The target is a DUF5659 domain-containing protein from the Microgenomates group.

Target sequence: MQNSDGESMKNIMPQEYKTKDLGESAALICKSARLLRLERQFDFFWFVFSDKKFCQKITDDYWYGELLVNAKSYQNALRTLKDRLFAQNQ

Starting nanobody, numbered sequentially along the chain: QVQLQESGGGLVQAGGSLRLSCAASAAGLTIDFMGWYRQAPGKERAAAAAAFIDGSILAADSVKGRFTISRDNAKNTVYLQMNSLKPEDTAVYYCAALRFGPAVRLYWGQGTQVTVSS

Predicted complex (target, then binder):
Amino acid sequence: MQNSDGESMKNIMPQEYKTKDLGESAALICKSARLLRLERQFDFFWFVFSDKKFCQKITDDYWYGELLVNAKSYQNALRTLKDRLFAQNQ
Amino acid sequence: QVQLQESGGGLVQAGGSLRLSCAASAAGLTIDFMGWYRQAPGKERAAAAAAFIDGSILAADSVKGRFTISRDNAKNTVYLQMNSLKPEDTAVYYCAALRFGPAVRLYWGQGTQVTVSS
């Protein structure tokens, strides 16, 4: 583990992707991105996914309006996220 | 931006009923989720029931069949009909709301006390 200038930790630990957007999160799930957890920050939530580079490719397509997903898969992903939000402790 | 006002709590005997209301002051904003959480003495706050703007409903197993949630989207108001109340339902009941805009944001009401005496 290298400590010079403080950058070595990120080279060892997997990089995560965070988003506050429900729709983007559902799209990530549809493309098999791995949702790790929800993190609460004051009055909002982060959806935290593994593999930042993988997620960024998908989210770029999503925000440019180019991402294609199966409609039923997207509805199922939204339901999964809604269930997680309901169950999320205070 | 979003303020929640609960009402309808109080003291009731076991087997009785109460109806909680929660109105959101949102100035035309969409409220995607409105629900109820409760905190019994010495316990963590726990989910009870929620209604989403699309009509879907979630409820905890502990209240299924006894509590019914309904929602008036035009008034941004959610109702919790609590029947067959038990002493273990005694808790402060909090209204919660989520907006799904650019970020999922959480809003809480002040809570209303429900006390069920045996």

All structures here are modeled, so read every effect on binding as a prediction rather than a measurement.

Problem: True or false: with L98N in CDR3, the binder is predicted to bind less well than the starting design.

Solution: True, by a wide margin. Binder L98 rests against target L85, and with asparagine the model finds no reliable arrangement of the complex. A polar amide is probably a poor partner for this hydrophobic helix residue. The starting design remains the current lead.

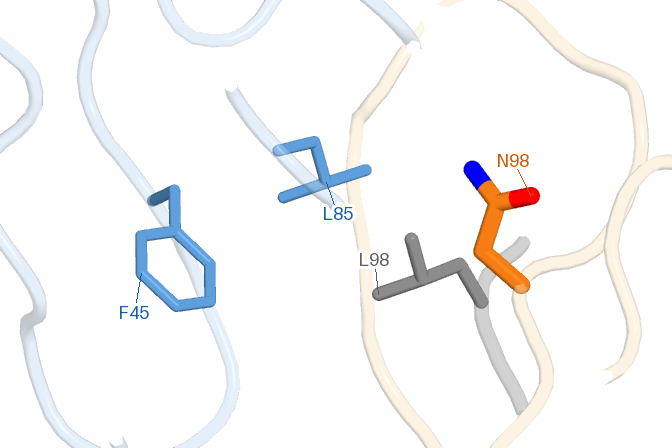
L98N near target F45 and L85, with the old side chain gray, the new one orange and target residues blue. Here and below, any dashes link polar atoms that lie close in one sampled model; the text follows the consensus of the predictions, so the two can differ.

Problem: Is A50M, in CDR2, predicted to be a gain-of-affinity substitution?

Solution: No, predicted affinity falls sharply. Binder A50 lies against target F86, alongside binder F33, A47 and L58. The methionine candidate cannot be placed with confidence, which suggests that a longer side chain takes up room the target's ring needs.

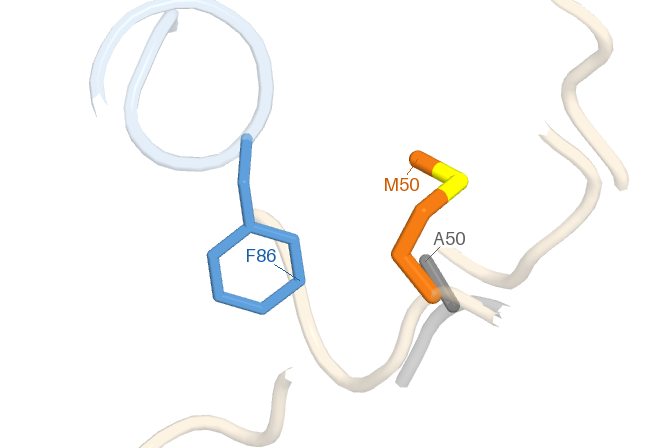
A50M beside target F86.

Problem: Is V104I, in CDR3, harmful or helpful to the modeled complex?

Solution: Neither; it is roughly neutral. Binder V104 touches target F47 and L85 and makes backbone hydrogen bonds with target K20 and F45. Isoleucine loses the K20 bond but adds packing against F45, while binder A103 reaches target F44. One extra carbon seems tolerable, but the current lead keeps valine.

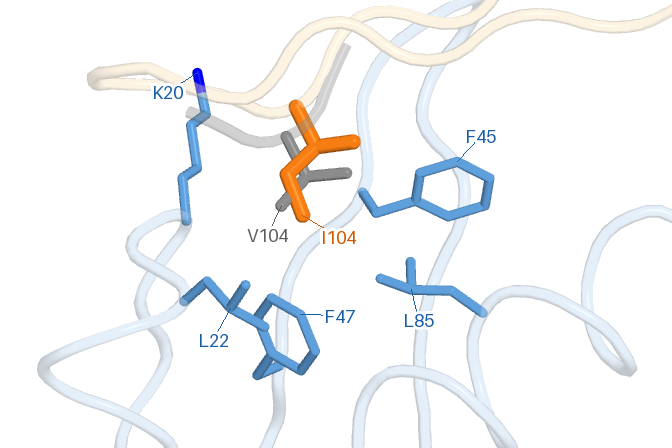
V104I among target K20, L22, F45, F47 and L85.

Problem: True or false: with D54Q in CDR2, predicted binding is weaker than in the current lead.

Solution: True, it is weaker. Binder D54 forms a salt bridge with target K82, and the glutamine candidate yields no dependable model of the complex. Glutamine can hydrogen-bond but is uncharged, so losing the charge pair is the likely cause.

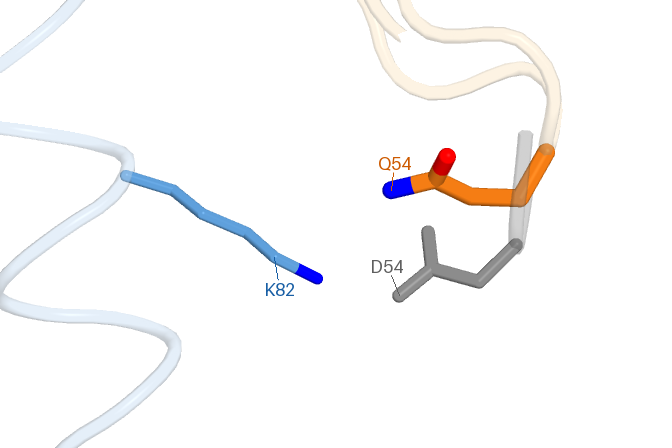
D54Q next to target K82.

Problem: Does L98I, in CDR3, bring a gain in predicted affinity?

Solution: No, it is about unchanged. Isoleucine only grazes target L85, where leucine makes fuller contact, but binder A103 and V104 pick up packing with target F44 and F45, respectively. Unlike asparagine, isoleucine stays hydrophobic, which may explain why it is tolerated. Leucine is retained.

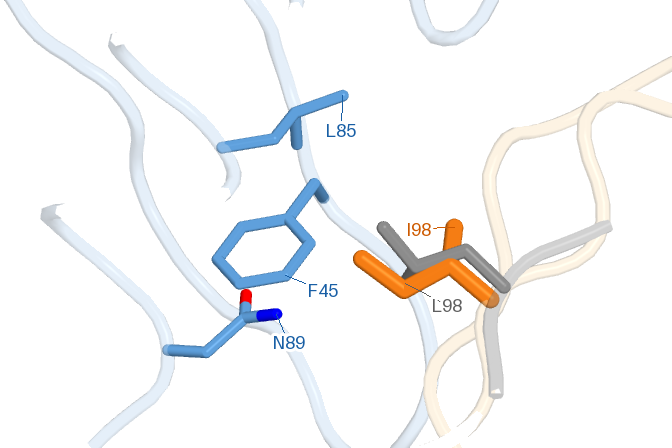
L98I near target F45, L85 and N89.

Problem: Is F100Y, in CDR3, predicted to harm or help the complex?

Solution: It harms it. Binder F100 sits against target L22, K82 and L85, whereas the tyrosine candidate has no convincing bound position. The added hydroxyl may lack space or a hydrogen-bond partner in these largely nonpolar surroundings.

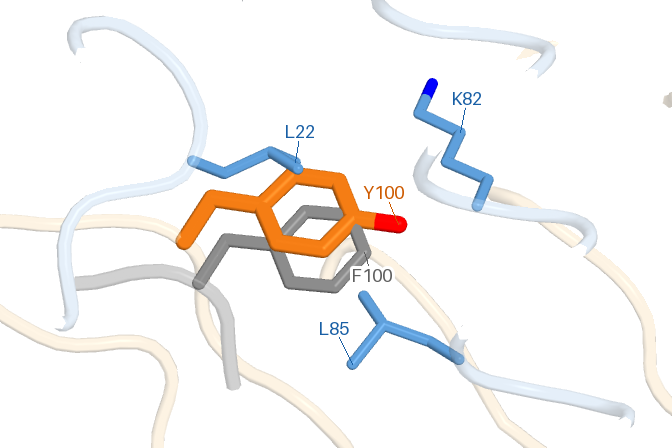
F100Y among target L22, K82 and L85.

Problem: True or false: with L58M in CDR2, the binder is expected to bind less well than the current lead.

Solution: False; it is predicted to bind better. Binder L58 touches target D83 and F86, and methionine keeps both while also reaching target K82. Its longer, flexible chain plausibly follows the helix surface more closely. This candidate becomes the current lead.

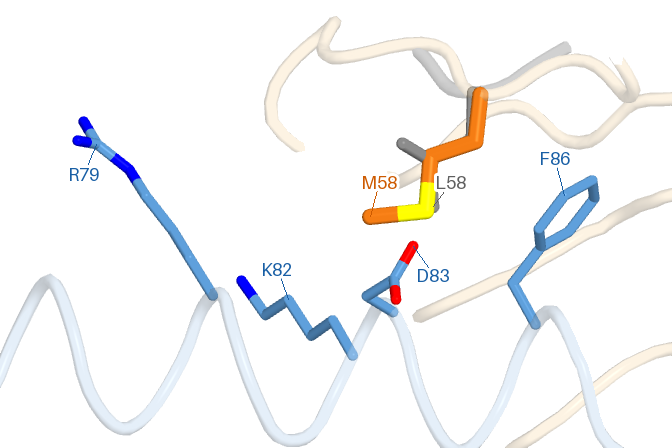
L58M beside target R79, K82, D83 and F86.

Problem: Is A103E, in CDR3, a gain-of-affinity substitution in the model?

Solution: No, predicted affinity is much lower. In the current lead, binder A103 contacts target K20 and F44. Glutamate stays against K20 and forms a salt bridge with it, but loses F44. The new charge pair may not repay the lost packing and the cost of drawing a carboxylate out of water.

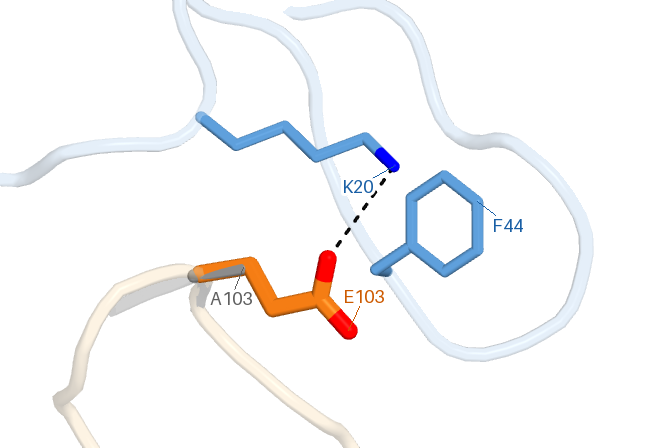
A103E near target K20 and F44.

Problem: Is V104W, in CDR3, harmful or helpful to predicted binding?

Solution: Very harmful. Binder V104 fits against target F47 and L85 while its backbone pairs with target K20 and F45. With tryptophan, the model cannot settle on a complex. A site that accepts isoleucine is probably too tight for a double ring.

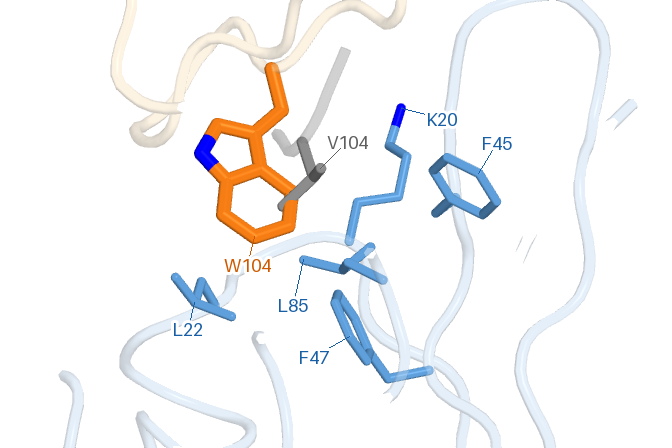
V104W laid onto the earlier design's pose, among target K20, L22, F45, F47 and L85.

Problem: True or false: with L106K in CDR3, predicted binding falls below that of the current lead.

Solution: False; it is far stronger. Binder L106 lies against target R40 and F45 and shares a backbone hydrogen bond with target D43. Lysine keeps the F45 and D43 contacts, and its backbone now bonds to R40. Its side chain also rests on target Q90 and hydrogen-bonds to the backbone of Q88 and Q90.

Elsewhere, binder R45 bonds to the backbone of target N89, binder W108 settles against N89, and binder R105 against target D43. Lysine's hydrocarbon stem appears to preserve packing while its amine secures the target's C-terminal tail. The current lead now carries L58M+L106K.

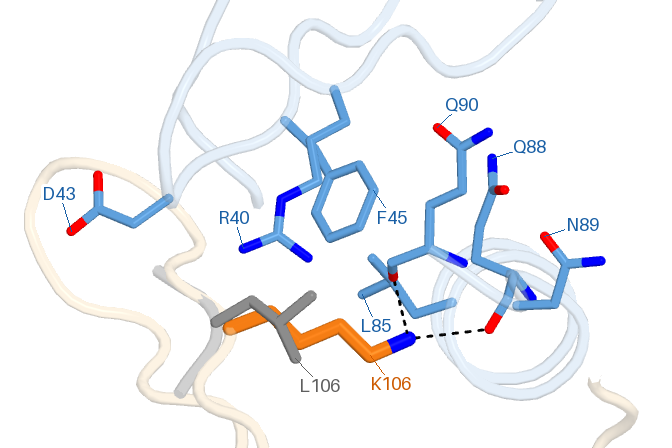
L106K with target R40, D43, F45, L85, Q88, N89 and Q90.

Problem: Is F52N, in CDR2, expected to raise affinity?

Solution: No, predicted affinity drops steeply. Binder F52 leans on target K82, but asparagine makes no lasting contact. Binder F33 shifts from target F86 to K82, binder M58 loses K82, and binder R45 loses a bond to target N89. A new bond from binder K106 to the backbone of target L85 does not compensate. The phenyl ring may both cover the lysine's stem and brace its own neighbors.

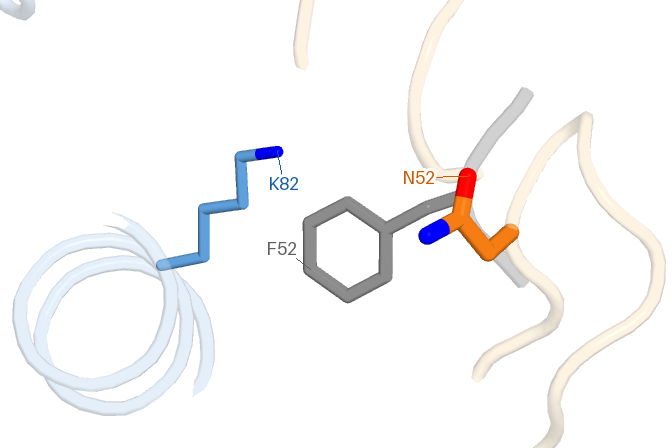
F52N next to target K82.

Problem: Is F33W, in CDR1, harmful or helpful to the modeled complex?

Solution: Harmful. Binder F33 packs against target F86, which tryptophan only brushes. Binder L98 and F100 both lose target L85, and binder R45 loses a bond to target N89. The larger ring probably nudges the target's helix out of its seat.

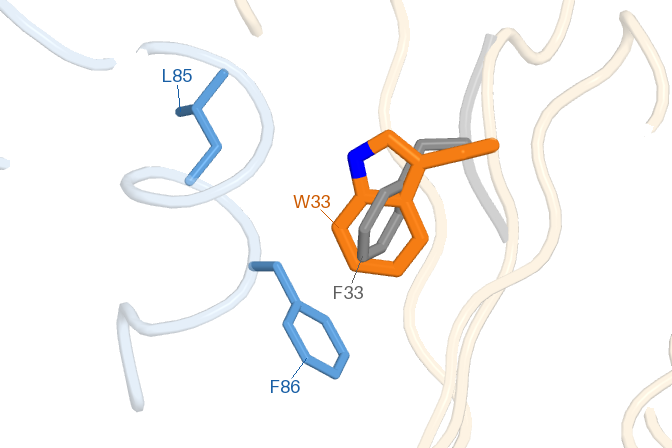
F33W near target L85 and F86.

Problem: True or false: with L98F in CDR3, the binder is predicted to hold the target less well than the current lead.

Solution: True, much less well. Phenylalanine keeps leucine's contact with target L85 and adds target F45, so the contacts alone do not explain the loss. Taken with asparagine and isoleucine, it suggests that this position needs a nonpolar side chain of about leucine's size.

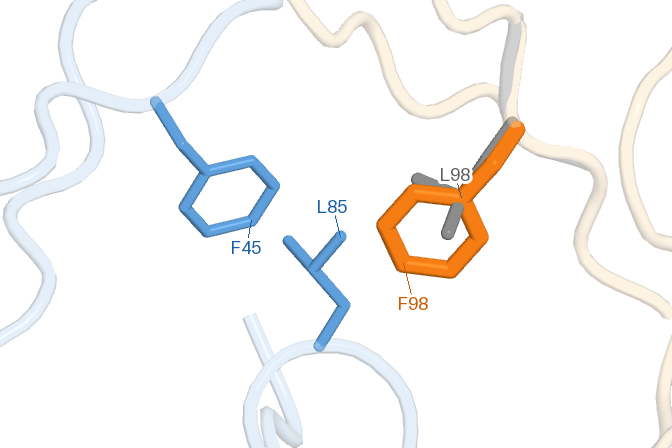
L98F beside target F45 and L85.

Problem: Is L98I a predicted gain-of-affinity substitution now that the current lead carries L58M+L106K?

Solution: No, predicted affinity is again about the same. Isoleucine makes only glancing contact with target L85. This time binder F100 loses L85 and binder A103 loses target F44, apparently at little cost. Leucine stays.

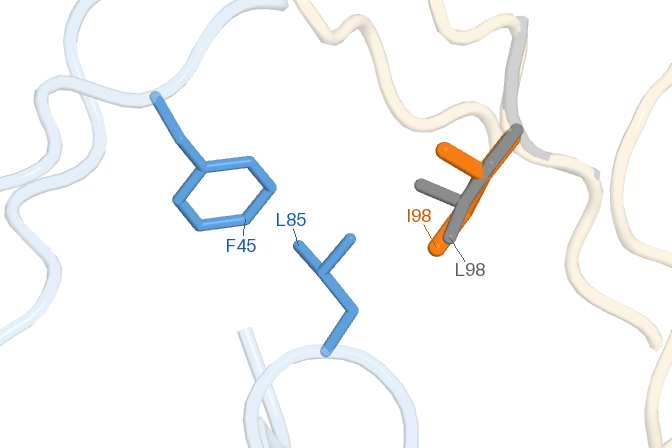
L98I near target F45 and L85.

Problem: Is F52H, in CDR2, predicted to be harmful or helpful?

Solution: Strongly harmful. Histidine scarcely reaches target K82, on which phenylalanine rests. As with asparagine, binder F33 loses target F86, binder M58 loses K82, and binder R45 loses a bond to target N89. A smaller, more polar ring seems unable to provide the same support.

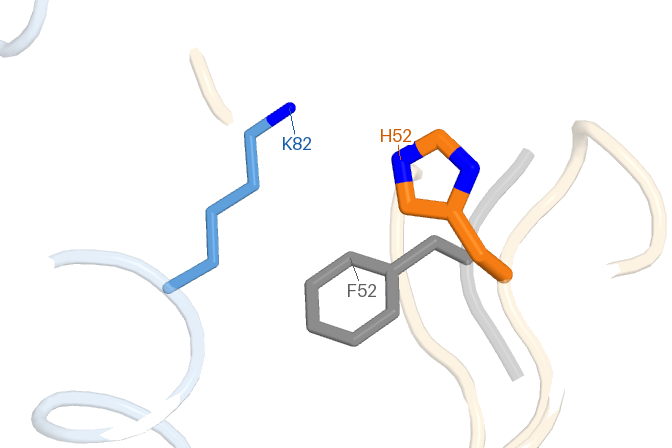
F52H next to target K82.

Problem: True or false: with F100P in CDR3, predicted binding no longer matches the current lead's.

Solution: True, it is far weaker. Binder F100 covers target L22 and L85, while proline barely meets L22. Binder M58 loses target K82, and binder K106 loses its bond to target R40 and its packing on Q90.

New polar contacts join binder D32 to target K82, binder S56 to target R79, and binder K106 to the backbone of target L85. They apparently cannot replace the ring, and proline may also distort the loop.

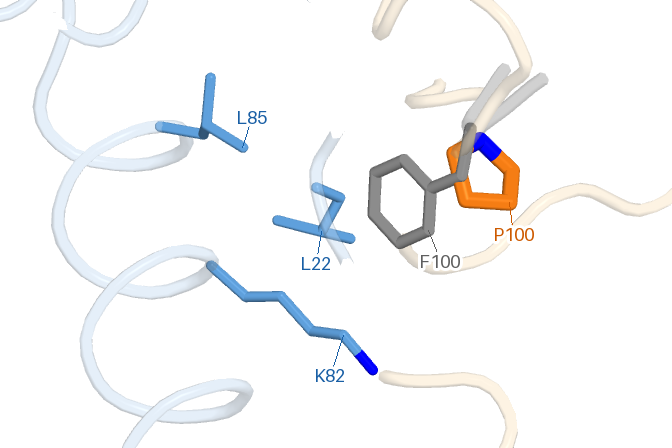
F100P among target L22, K82 and L85.

Problem: Is K106N, in CDR3, a gain-of-affinity substitution in the model?

Solution: No, it greatly reduces predicted affinity. Asparagine keeps the backbone bond with target D43 and gains a bond to target N89, but gives up lysine's contacts with target R40, F45, Q88 and Q90. Binder R45 also loses its bonds to N89. Short and uncharged, asparagine seems to offer neither leucine's packing nor lysine's reach.

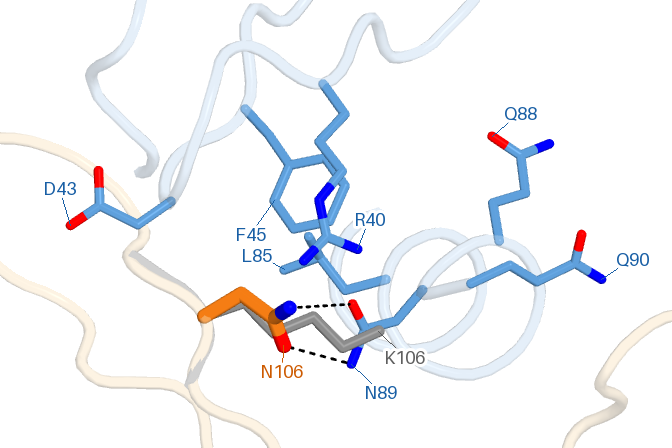
K106N with target R40, D43, F45, L85, Q88, N89 and Q90.

Problem: Is P102K, in CDR3, harmful or helpful to the modeled complex?

Solution: Helpful. Proline and lysine alike only skim target K20 and D21, so direct contacts do not account for the gain. A freer loop backbone or a distant attraction to D21 could contribute. This candidate becomes the current lead.

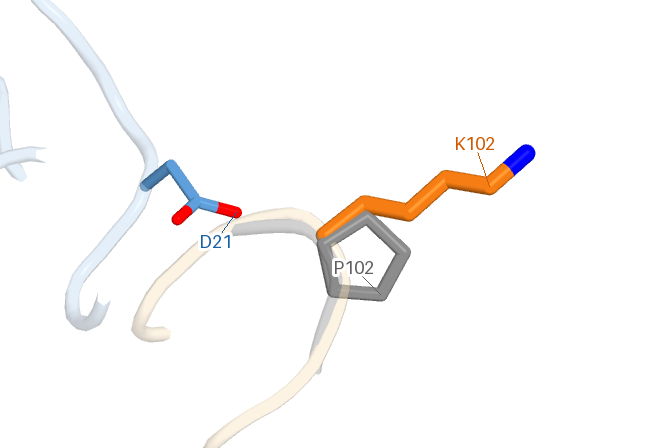
P102K near target D21.

The best design overall carries L58M+P102K+L106K and is predicted to bind far better than the starting nanobody, with a confidently modeled interface.

Final sequence: QVQLQESGGGLVQAGGSLRLSCAASAAGLTIDFMGWYRQAPGKERAAAAAAFIDGSIMAADSVKGRFTISRDNAKNTVYLQMNSLKPEDTAVYYCAALRFGKAVRKYWGQGTQVTVSS

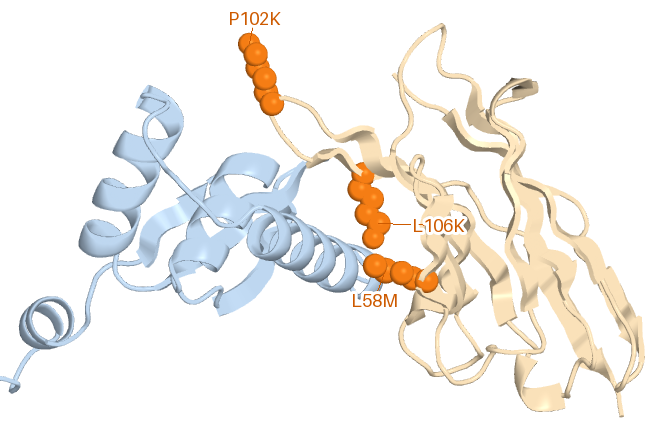
The whole final complex, with the target pale blue, the binder pale orange and the side chains that differ from the start as orange spheres.

The predictions favor a closely fitted hydrophobic surface around target L85 and F86. On the binder, that means phenylalanine at 33 and 100, a small alanine at 50, leucine or isoleucine at 98, and valine or isoleucine at 104. Target K82 is best served by binder F52 for packing and D54 for charge, with a flexible methionine at 58 lying along the same helix.

Along the target's strand and tail, the models favor backbone pairing of binder V104 with target F45 and binder K106 with target D43, and they retain a salt bridge from binder R105 to D43. Lysine at 106 brings the largest predicted gain, reaching the backbone of target Q88 and Q90 while the binder's framework residues E44, R45 and W108 engage target N89. Lysine is also preferred to proline at 102, for reasons that remain uncertain.

The predictions argue against extra bulk at binder positions 33, 50, 98 and 104, polar replacements at 52, 98 and 100, proline at 100, a neutral amide at 54 or 106, and glutamate at 103. A new salt bridge or hydrogen bond is not expected to help when it comes at the expense of the existing fit.